A nanobody against an Mrr-domain restriction endonuclease

The target is a protein containing a type IV restriction endonuclease domain of the Mrr family. Its binding site combines strands with neighboring loops and helices, and mixes hydrophobic side chains with polar and charged ones. Every structure here is a model, and each gain, loss or lack of change in binding is a computed estimate, not a measurement.

Target sequence: MVNSRNKGAAFERFIVNKINNYFSSNNIDKRVKRNLDQYQEKGQADIYLDNFAIECKRYKAGSNMPRNNWWTQTLESAGDKYIPILIWKYDRQKIQCIVPAWLVSDVPRSNKITMMCPLTDLCENMDEILQKAHGC

Starting nanobody sequence: EVQLVESGGGLVQAGGSLRLFCAASGFTFSKYAMAWLRQAPGKRREWVALINFQDYKHYADSVKDRFTISRDNAKNTVSLQMNSLKPEDTAIYFCARIGFFRKILWGQGTQVTVSS

Modelled complex:
């Protein structure tokens, strides 16, 4: 039986591998790792990529929607320094993300204005997202 | 085919009200953030109101407390109730589906004219 901590760590490794595979396949000279300080300090994100802070949630059962407090936790982990991203998976459901809408469109720059998308869309548009983040 | 069709624009006197509608088709409406934008002649297009997939609403300061955005996921519509209209609200109003840059979907727009 895999305990919940191991299931969460395995999901973070999967997300890291998915992002790094995208970078490799597109000749992007970047690599991400899991943030191990998350186990020793409150308010740490699970993964840091450039100026992004990524929160990962892995649960056995759930609705087709994220839990209400997950975005609040993601905002806290990102603080003022980082751009928040939330990634989650329920059993037998696709991996979903919440991102600030300003990353992907010309909307007001507020992290309360959010867009939901599958992980595949995030990865397919990673270069534009990275460019938008640096242009700030 | 993926479409957004606006309706409900027209001519109204200052202080009046209008309700705009946007009918969406060809995509899973409930998963997308939707928005209204407007463009006055000679001016840049500006955001008016946004509603995300969880019904969080955001308004431009110039329309806050006068305009109300809402969505109906059963009917695949987003609407904009515009009260206490002013001449400076005169513009073409566009419905938009928020997405990645190359995937933003726009309607054709509906004219709103507010006379003094």
């Amino acid at each position: 039986m895999v305990n919940s901590r191991n299931k969460g760590a395995a999901f973070e490794r999967f997300i890291v591998n998915k992002i790094n595979n995208y970078f490799s396949s597109n000749n992007i000279d970047k690599r991400v790792k899991r943030n191990l300080d998350q186990y020793q300090e409150k308010g740490q994100a699970d993964i840091y990529l450039d100026n992004f802070a990524i929160e990962c949630k892995r649960y056995k059962a759930g609705s087709n929607m994220p839990r209400n407090n997950w975005w609040t936790q993601t905002l806290e982990s990102a603080g003022d320094k980082y751009i928040p991203i939330l990634i989650w998976k329920y059993d037998r459901q696709k991996i979903q993300c919440i991102v600030p809408a300003w990353l992907v469109s010309d909307v007001p720059r507020s992290n309360k204005i959010t867009m939901m998308c599958p992980l595949t869309d995030l990865c397919e548009n990673m270069d534009e997202i990275l460019q938008k983040a640096h242009g700030c | 085919e993926v479409q957004l069709v606006e309706s409900g624009g027209g001519l109204v006197q200052a202080g009046g009200s209008l309700r705009l509608f946007c009918a969406a088709s060809g995509f899973t409406f409930s998963k997308y953030a939707m928005a209204w934008l407007r463009q006055a002649p000679g001016k840049r297009r500006e955001w008016v109101a946004l509603i995300n997939f969880q019904d969080y609403k955001h308004y431009a300061d110039s329309v806050k407390d006068r305009f109300t955005i809402s969505r109906d996921n059963a009917k695949n519509t987003v609407s904009l109730q515009m009260n206490s209209l002013k001449p400076e609200d005169t513009a073409i109003y566009f419905c938009a589906r928020i997405g990645f840059f190359r995937k933003i979907l726009w309607g054709q727009g509906t004219q709103v004219t507010v006379s003094s």

Residues are numbered sequentially along each chain, not by an antibody scheme. At the start, the nanobody's CDR2 lies across the target's Met65, Pro66 and the stretch from Lys112 to Met116, while framework Trp47 meets the target loop from Asp106 to Pro108. CDR3 covers the surface around the target's Val104, with its Arg102 forming a salt bridge to target Glu128. Each variant is compared with the baseline, the best design so far, and the mutated residue is always the nanobody's.

Phe53→Tyr adds a hydroxyl to a CDR2 ring that packs against the target's Met65, Pro66, Ile98 and Met116. What happens to predicted binding is that it stays put. Tyrosine keeps the same partners, so the ring probably does the work and the hydroxyl is merely tolerated. The baseline keeps phenylalanine.

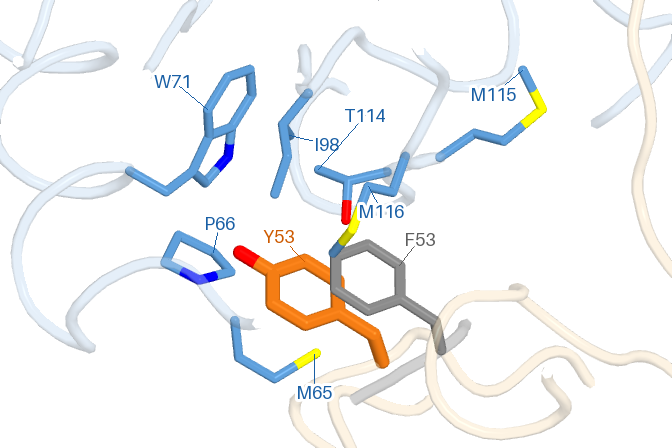
Phe53→Tyr beside target Met65, Pro66, Ile98 and Met116, with the old side chain gray, the new one orange and target residues blue, as in all the close-ups. These views use one predicted model apiece and draw its polar contacts as dashes; the text goes by what most predictions agree on, which may be fewer bonds.

Phe53→Gly takes the same ring away from that hydrophobic patch. Under this variant, interaction with the target is predicted to be disfavored. No reliable pose emerges, so there are no new contacts to inspect. Since either aromatic ring serves, the likely cost is nonpolar surface left uncovered, perhaps along with a floppier loop. Phe53 stays.

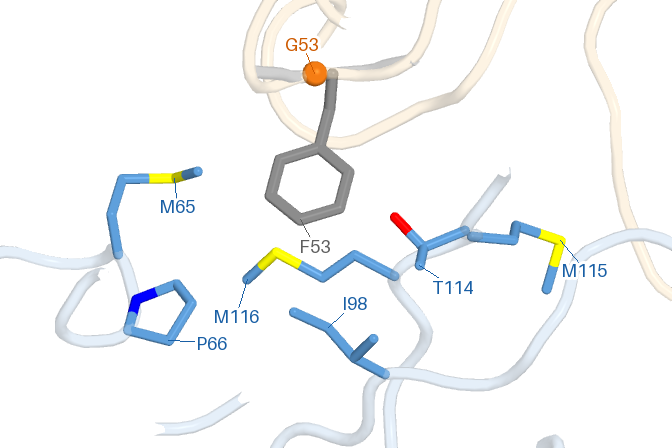
Phe53→Gly with target Met65, Pro66, Ile98 and Met116.

Gly99→Ser adds a small side chain in CDR3, where glycine only grazes the target's Val104, Ser105 and Met115. Evaluated in the model, it neither helps nor hurts binding. A backbone hydrogen bond to target Ser105 appears, but the nanobody's Phe101 loses its packing on Val104. The two may cancel, and the mutation is not kept.

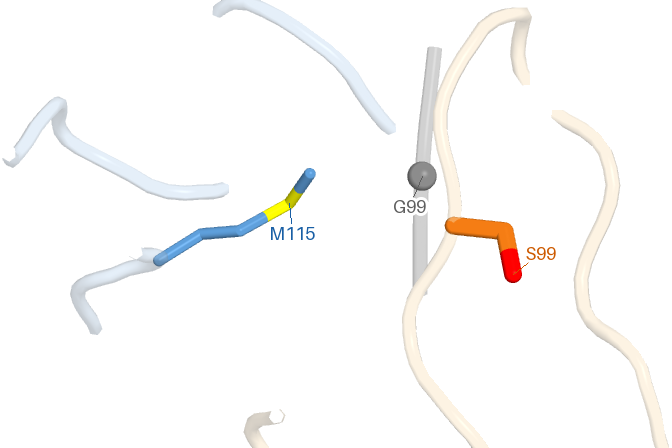
Gly99→Ser near target Met115.

Phe100→Leu alters a CDR3 residue lying against the target's Val104, Met115, Cys117, Asp121, Asn125 and Ile129. Should it be adopted, the target is expected to be held more weakly. The model cannot place this variant with confidence, which leaves the cause open, but hydrophobicity alone is apparently not enough to stand in for the ring. The baseline is unchanged.

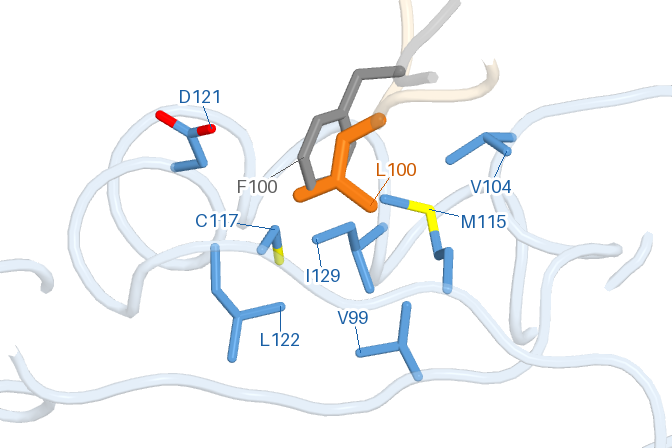
Phe100→Leu among target Val104, Met115, Cys117, Asp121 and Ile129.

Ile104→Val shortens a CDR3 side chain that just brushes the target's Ser105. With valine in place, predicted binding stays level. The contact remains marginal, so the missing methyl group presumably contributed little. Isoleucine is retained.

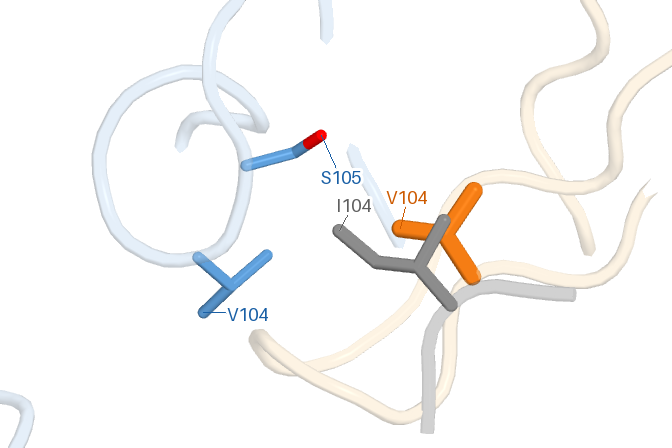
Nanobody Ile104→Val next to target Val104 and Ser105.

Phe100→Tyr puts a hydroxyl on the ring that sits between the target's Val104, Met115 and their neighbors. What happens to computed binding is that it goes down, and no trustworthy pose is found. The addition tolerated at position 53 may be harder to house here, where it could crowd the patch or be buried without a partner. It is discarded.

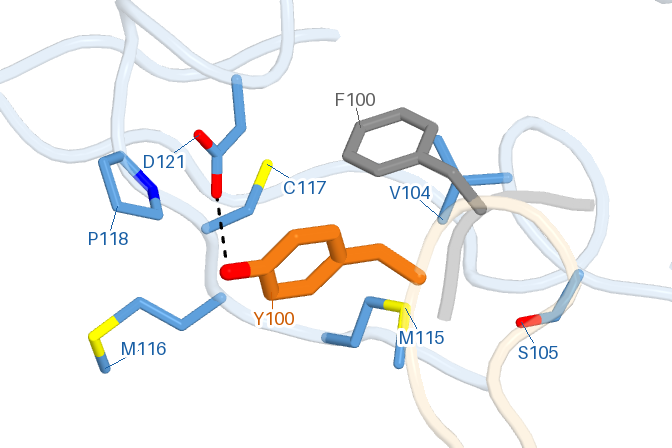
Phe100→Tyr with target Val104, Met115, Cys117 and Asp121.

Phe100→Arg replaces that ring with a long, positively charged side chain. Under this variant, the modeled interaction is strongly disfavored, again without a dependable pose. The target's Asp121 might look like a salt-bridge partner, but much of the surrounding surface is nonpolar, and burying a charge there is probably expensive. The baseline stands.

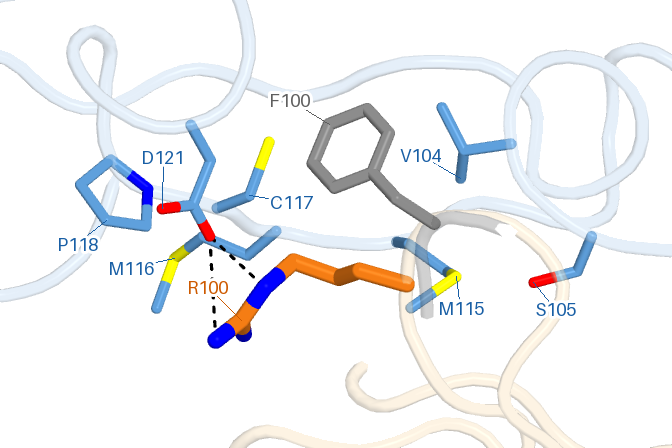
Phe100→Arg with target Val104, Met115, Cys117 and Asp121.

Ile104→Ser makes the nanobody residue that skims target Ser105 small and polar. The calculation finds that it neither helps nor hurts binding. Serine is just as peripheral, and although the nanobody's Trp47 slips off target Val107 and its Phe100 off Met115, those losses carry no evident penalty. Position 104 seems to matter little to the interface and is left alone.

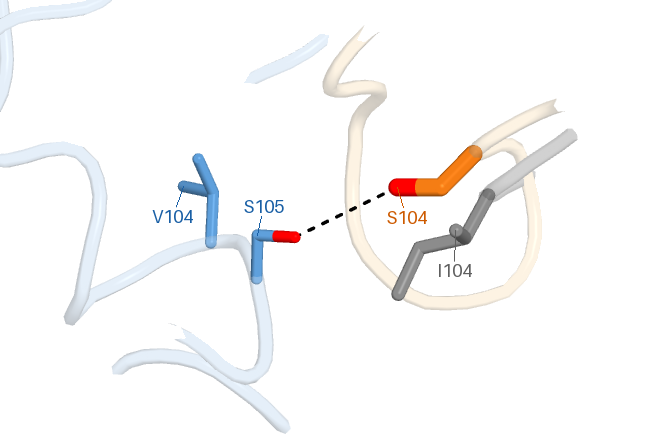
Nanobody Ile104→Ser next to target Val104 and Ser105.

Lys31→Tyr changes a CDR1 residue in glancing contact with the target's Met116. Should it be adopted, the target is predicted to be held about equally tightly. Tyrosine makes a hydrogen bond to target Asn64, but an exposed bond at the rim often gains little over one to water, which may be the case here. Lysine remains.

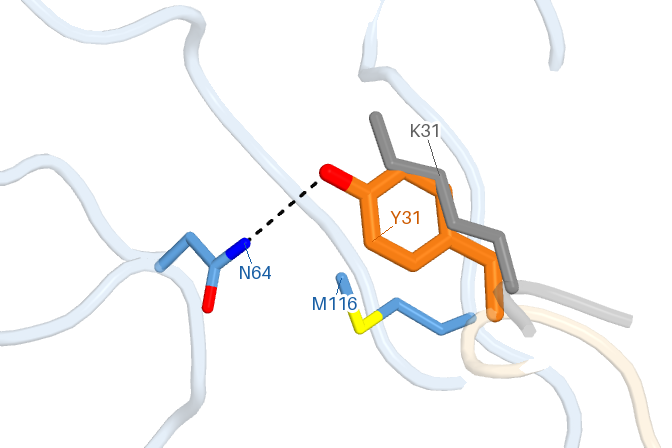
Lys31→Tyr near target Asn64 and Met116.

Gln54→Gly removes a CDR2 side chain that hardly reaches the target's Pro66. With glycine in place, computed binding stays level. Position 54 now has no stable contact, while the nanobody's Tyr56 picks up target Ile113. The glutamine was apparently adding little, and the baseline does not change.

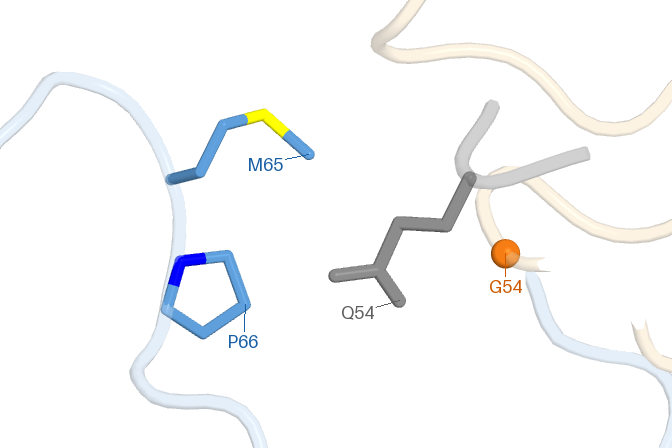
Gln54→Gly beside target Met65 and Pro66.

Gln54→Phe puts an aromatic ring at that same spot on the edge of target Pro66. What happens to predicted binding is that it goes up by a large margin. The ring packs on the target's Pro66, Asn68 and Trp71. Other contacts form too: the nanobody's Lys31 with target Met65, Asn52 with Ile113, and Phe53 with Thr114. Proline and tryptophan offer good faces for a phenyl ring, so the gain probably comes from covering surface that neither glutamine nor glycine used. This variant becomes the baseline.

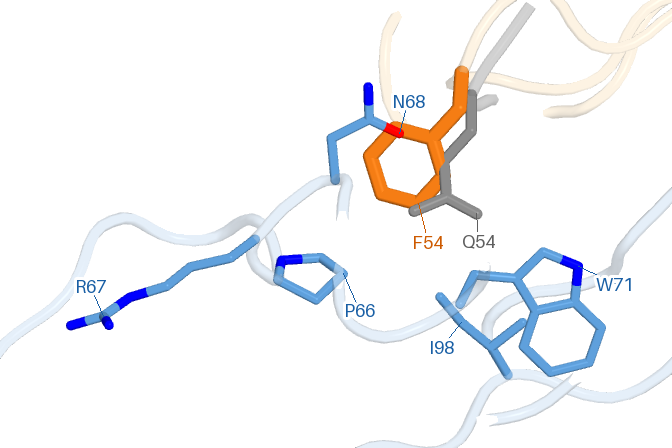
Gln54→Phe with target Pro66, Arg67, Asn68 and Trp71, the old binder laid onto the new pose.

Lys31→Leu is made on this baseline, where the lysine lies along the target's Asn64 and Met65. Under this variant, the computed interaction is disfavored. Leucine packs on target Met116 instead, while the nanobody's Asn52 loses Ile113 and its Phe53 loses Thr114 and Met115. Lysine and tyrosine can both reach Asn64, so a shorter, purely nonpolar residue may seat the neighboring loop less well, though tyrosine was tried on the earlier baseline. Lys31 is kept.

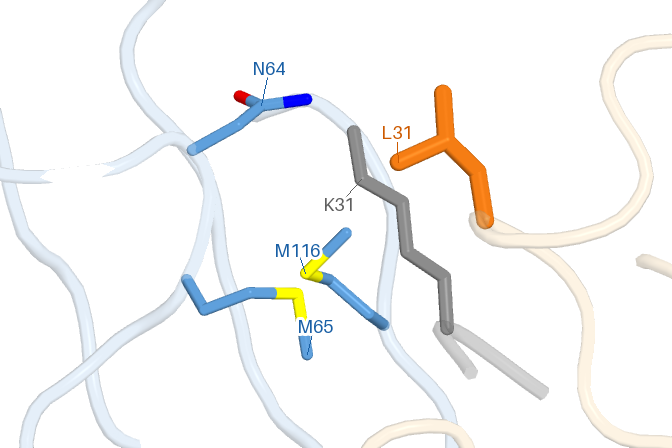
Lys31→Leu among target Asn64, Met65 and Met116.

Phe100→Asn puts a small polar residue in place of the ring, which now packs on the target's Val104, Met115, Asp121 and Asn125. Evaluated in the model, it helps binding. Asparagine only grazes Met115, but the nanobody's Phe101 moves onto Met115, Cys117 and Asp121. CDR3 gives up backbone hydrogen bonds from Gly99 to target Ser105 and from Phe101 to target Val104, and Asn52 loses its packing on Ile113. Plausibly the patch needs one phenyl ring, and asparagine makes way for its neighbor to supply it, as the larger leucine, tyrosine and arginine may not. Those were tried before Phe54 was present, however, so the background could also matter. Asn100 joins the baseline.

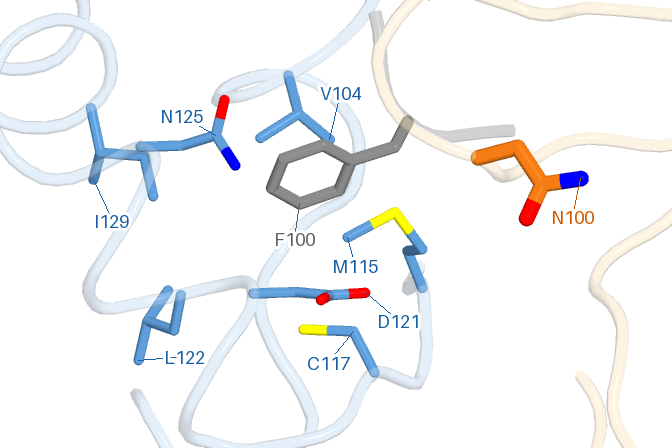
Phe100→Asn with target Val104, Met115, Cys117, Asp121 and Asn125.

Asn52→Asp introduces a negative charge at a CDR2 residue that hydrogen bonds to the target's Thr114 and the backbone of Lys112. Should it be adopted, the target is expected to be held more weakly. Aspartate packs on Ile113 and Thr114 and bonds to both the side chain and backbone of Thr114, but the Lys112 bond goes, and the nanobody's Tyr56 leaves target Leu75. The likely trouble is that a carboxylate cannot donate a hydrogen bond as the amide can, and costs more to strip of water. Asn52 stays.

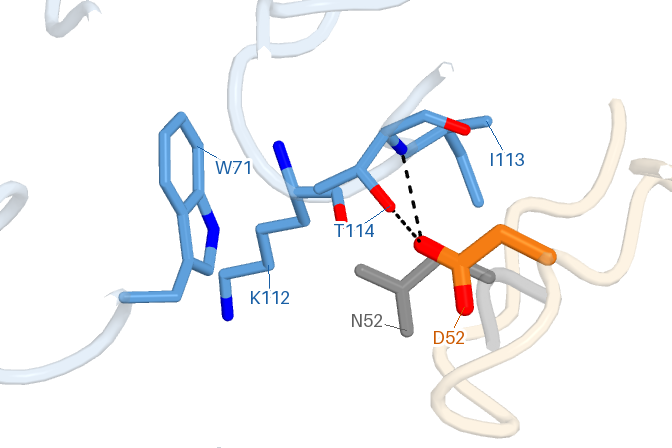
Asn52→Asp with target Lys112, Ile113 and Thr114.

Tyr56→Asn shrinks a CDR2 residue that by now packs on the target's Trp71, Leu75 and Lys112 and hydrogen bonds to Thr72. With asparagine in place, predicted binding falls steeply. The new side chain makes no lasting contact with the target. It is presumably too short to reach the helix, and no neighboring ring is seen to take over. Tyr56 is retained.

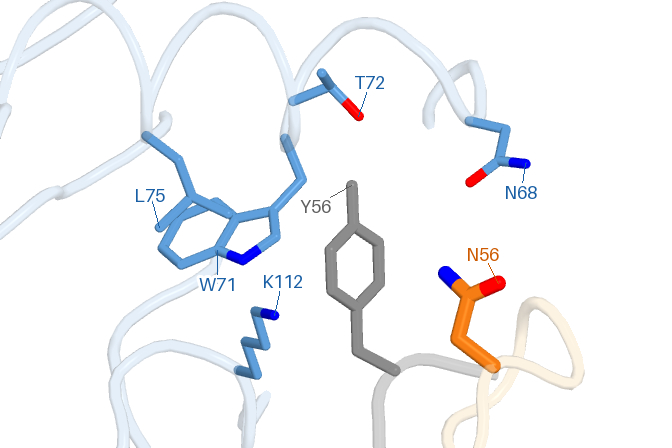
Tyr56→Asn with target Trp71, Thr72, Leu75 and Lys112.

The best design is therefore Gln54→Phe/Phe100→Asn. It is predicted to bind far better than the starting nanobody, although confidence in its modeled interface is only moderate.

Final nanobody sequence: EVQLVESGGGLVQAGGSLRLFCAASGFTFSKYAMAWLRQAPGKRREWVALINFFDYKHYADSVKDRFTISRDNAKNTVSLQMNSLKPEDTAIYFCARIGNFRKILWGQGTQVTVSS

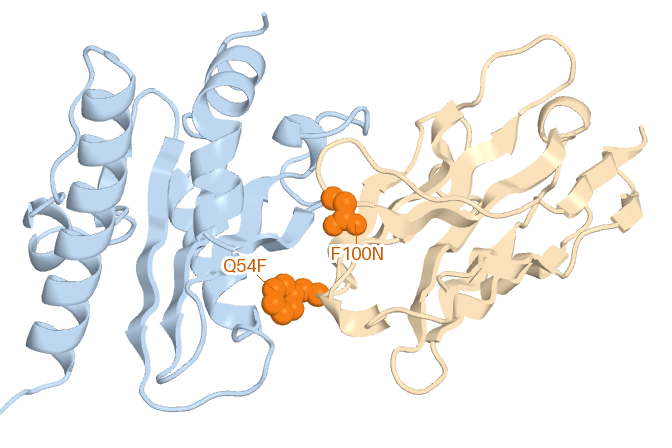
The final complex, with the target pale blue, the nanobody pale orange and the side chains that differ from the start as orange spheres.

For this target, the predictions favor an aromatic-rich CDR2: phenylalanine or tyrosine at 53 over the target's Met65, Ile98 and Met116, phenylalanine at 54 against Pro66 and Trp71, and tyrosine at 56 reaching Thr72 and Leu75. Beside these they prefer a neutral amide at 52, bonding to target Lys112 and Thr114, and a long side chain with a polar tip at 31. In CDR3 they favor a phenyl ring on the target's Val104, Met115 and Cys117, supplied by Phe101 once position 100 is asparagine. The nanobody's Trp47, Leu50 and His58 around target Pro108, and the salt bridge from its Arg102 to Glu128, persist but were never mutated. Nanobody positions 99 and 104 tolerate the small side chains tried, with no predicted gain. The models argue against stripping the rings from 53 or 56, against aspartate at 52 and leucine at 31, and against leucine, tyrosine or especially arginine at 100.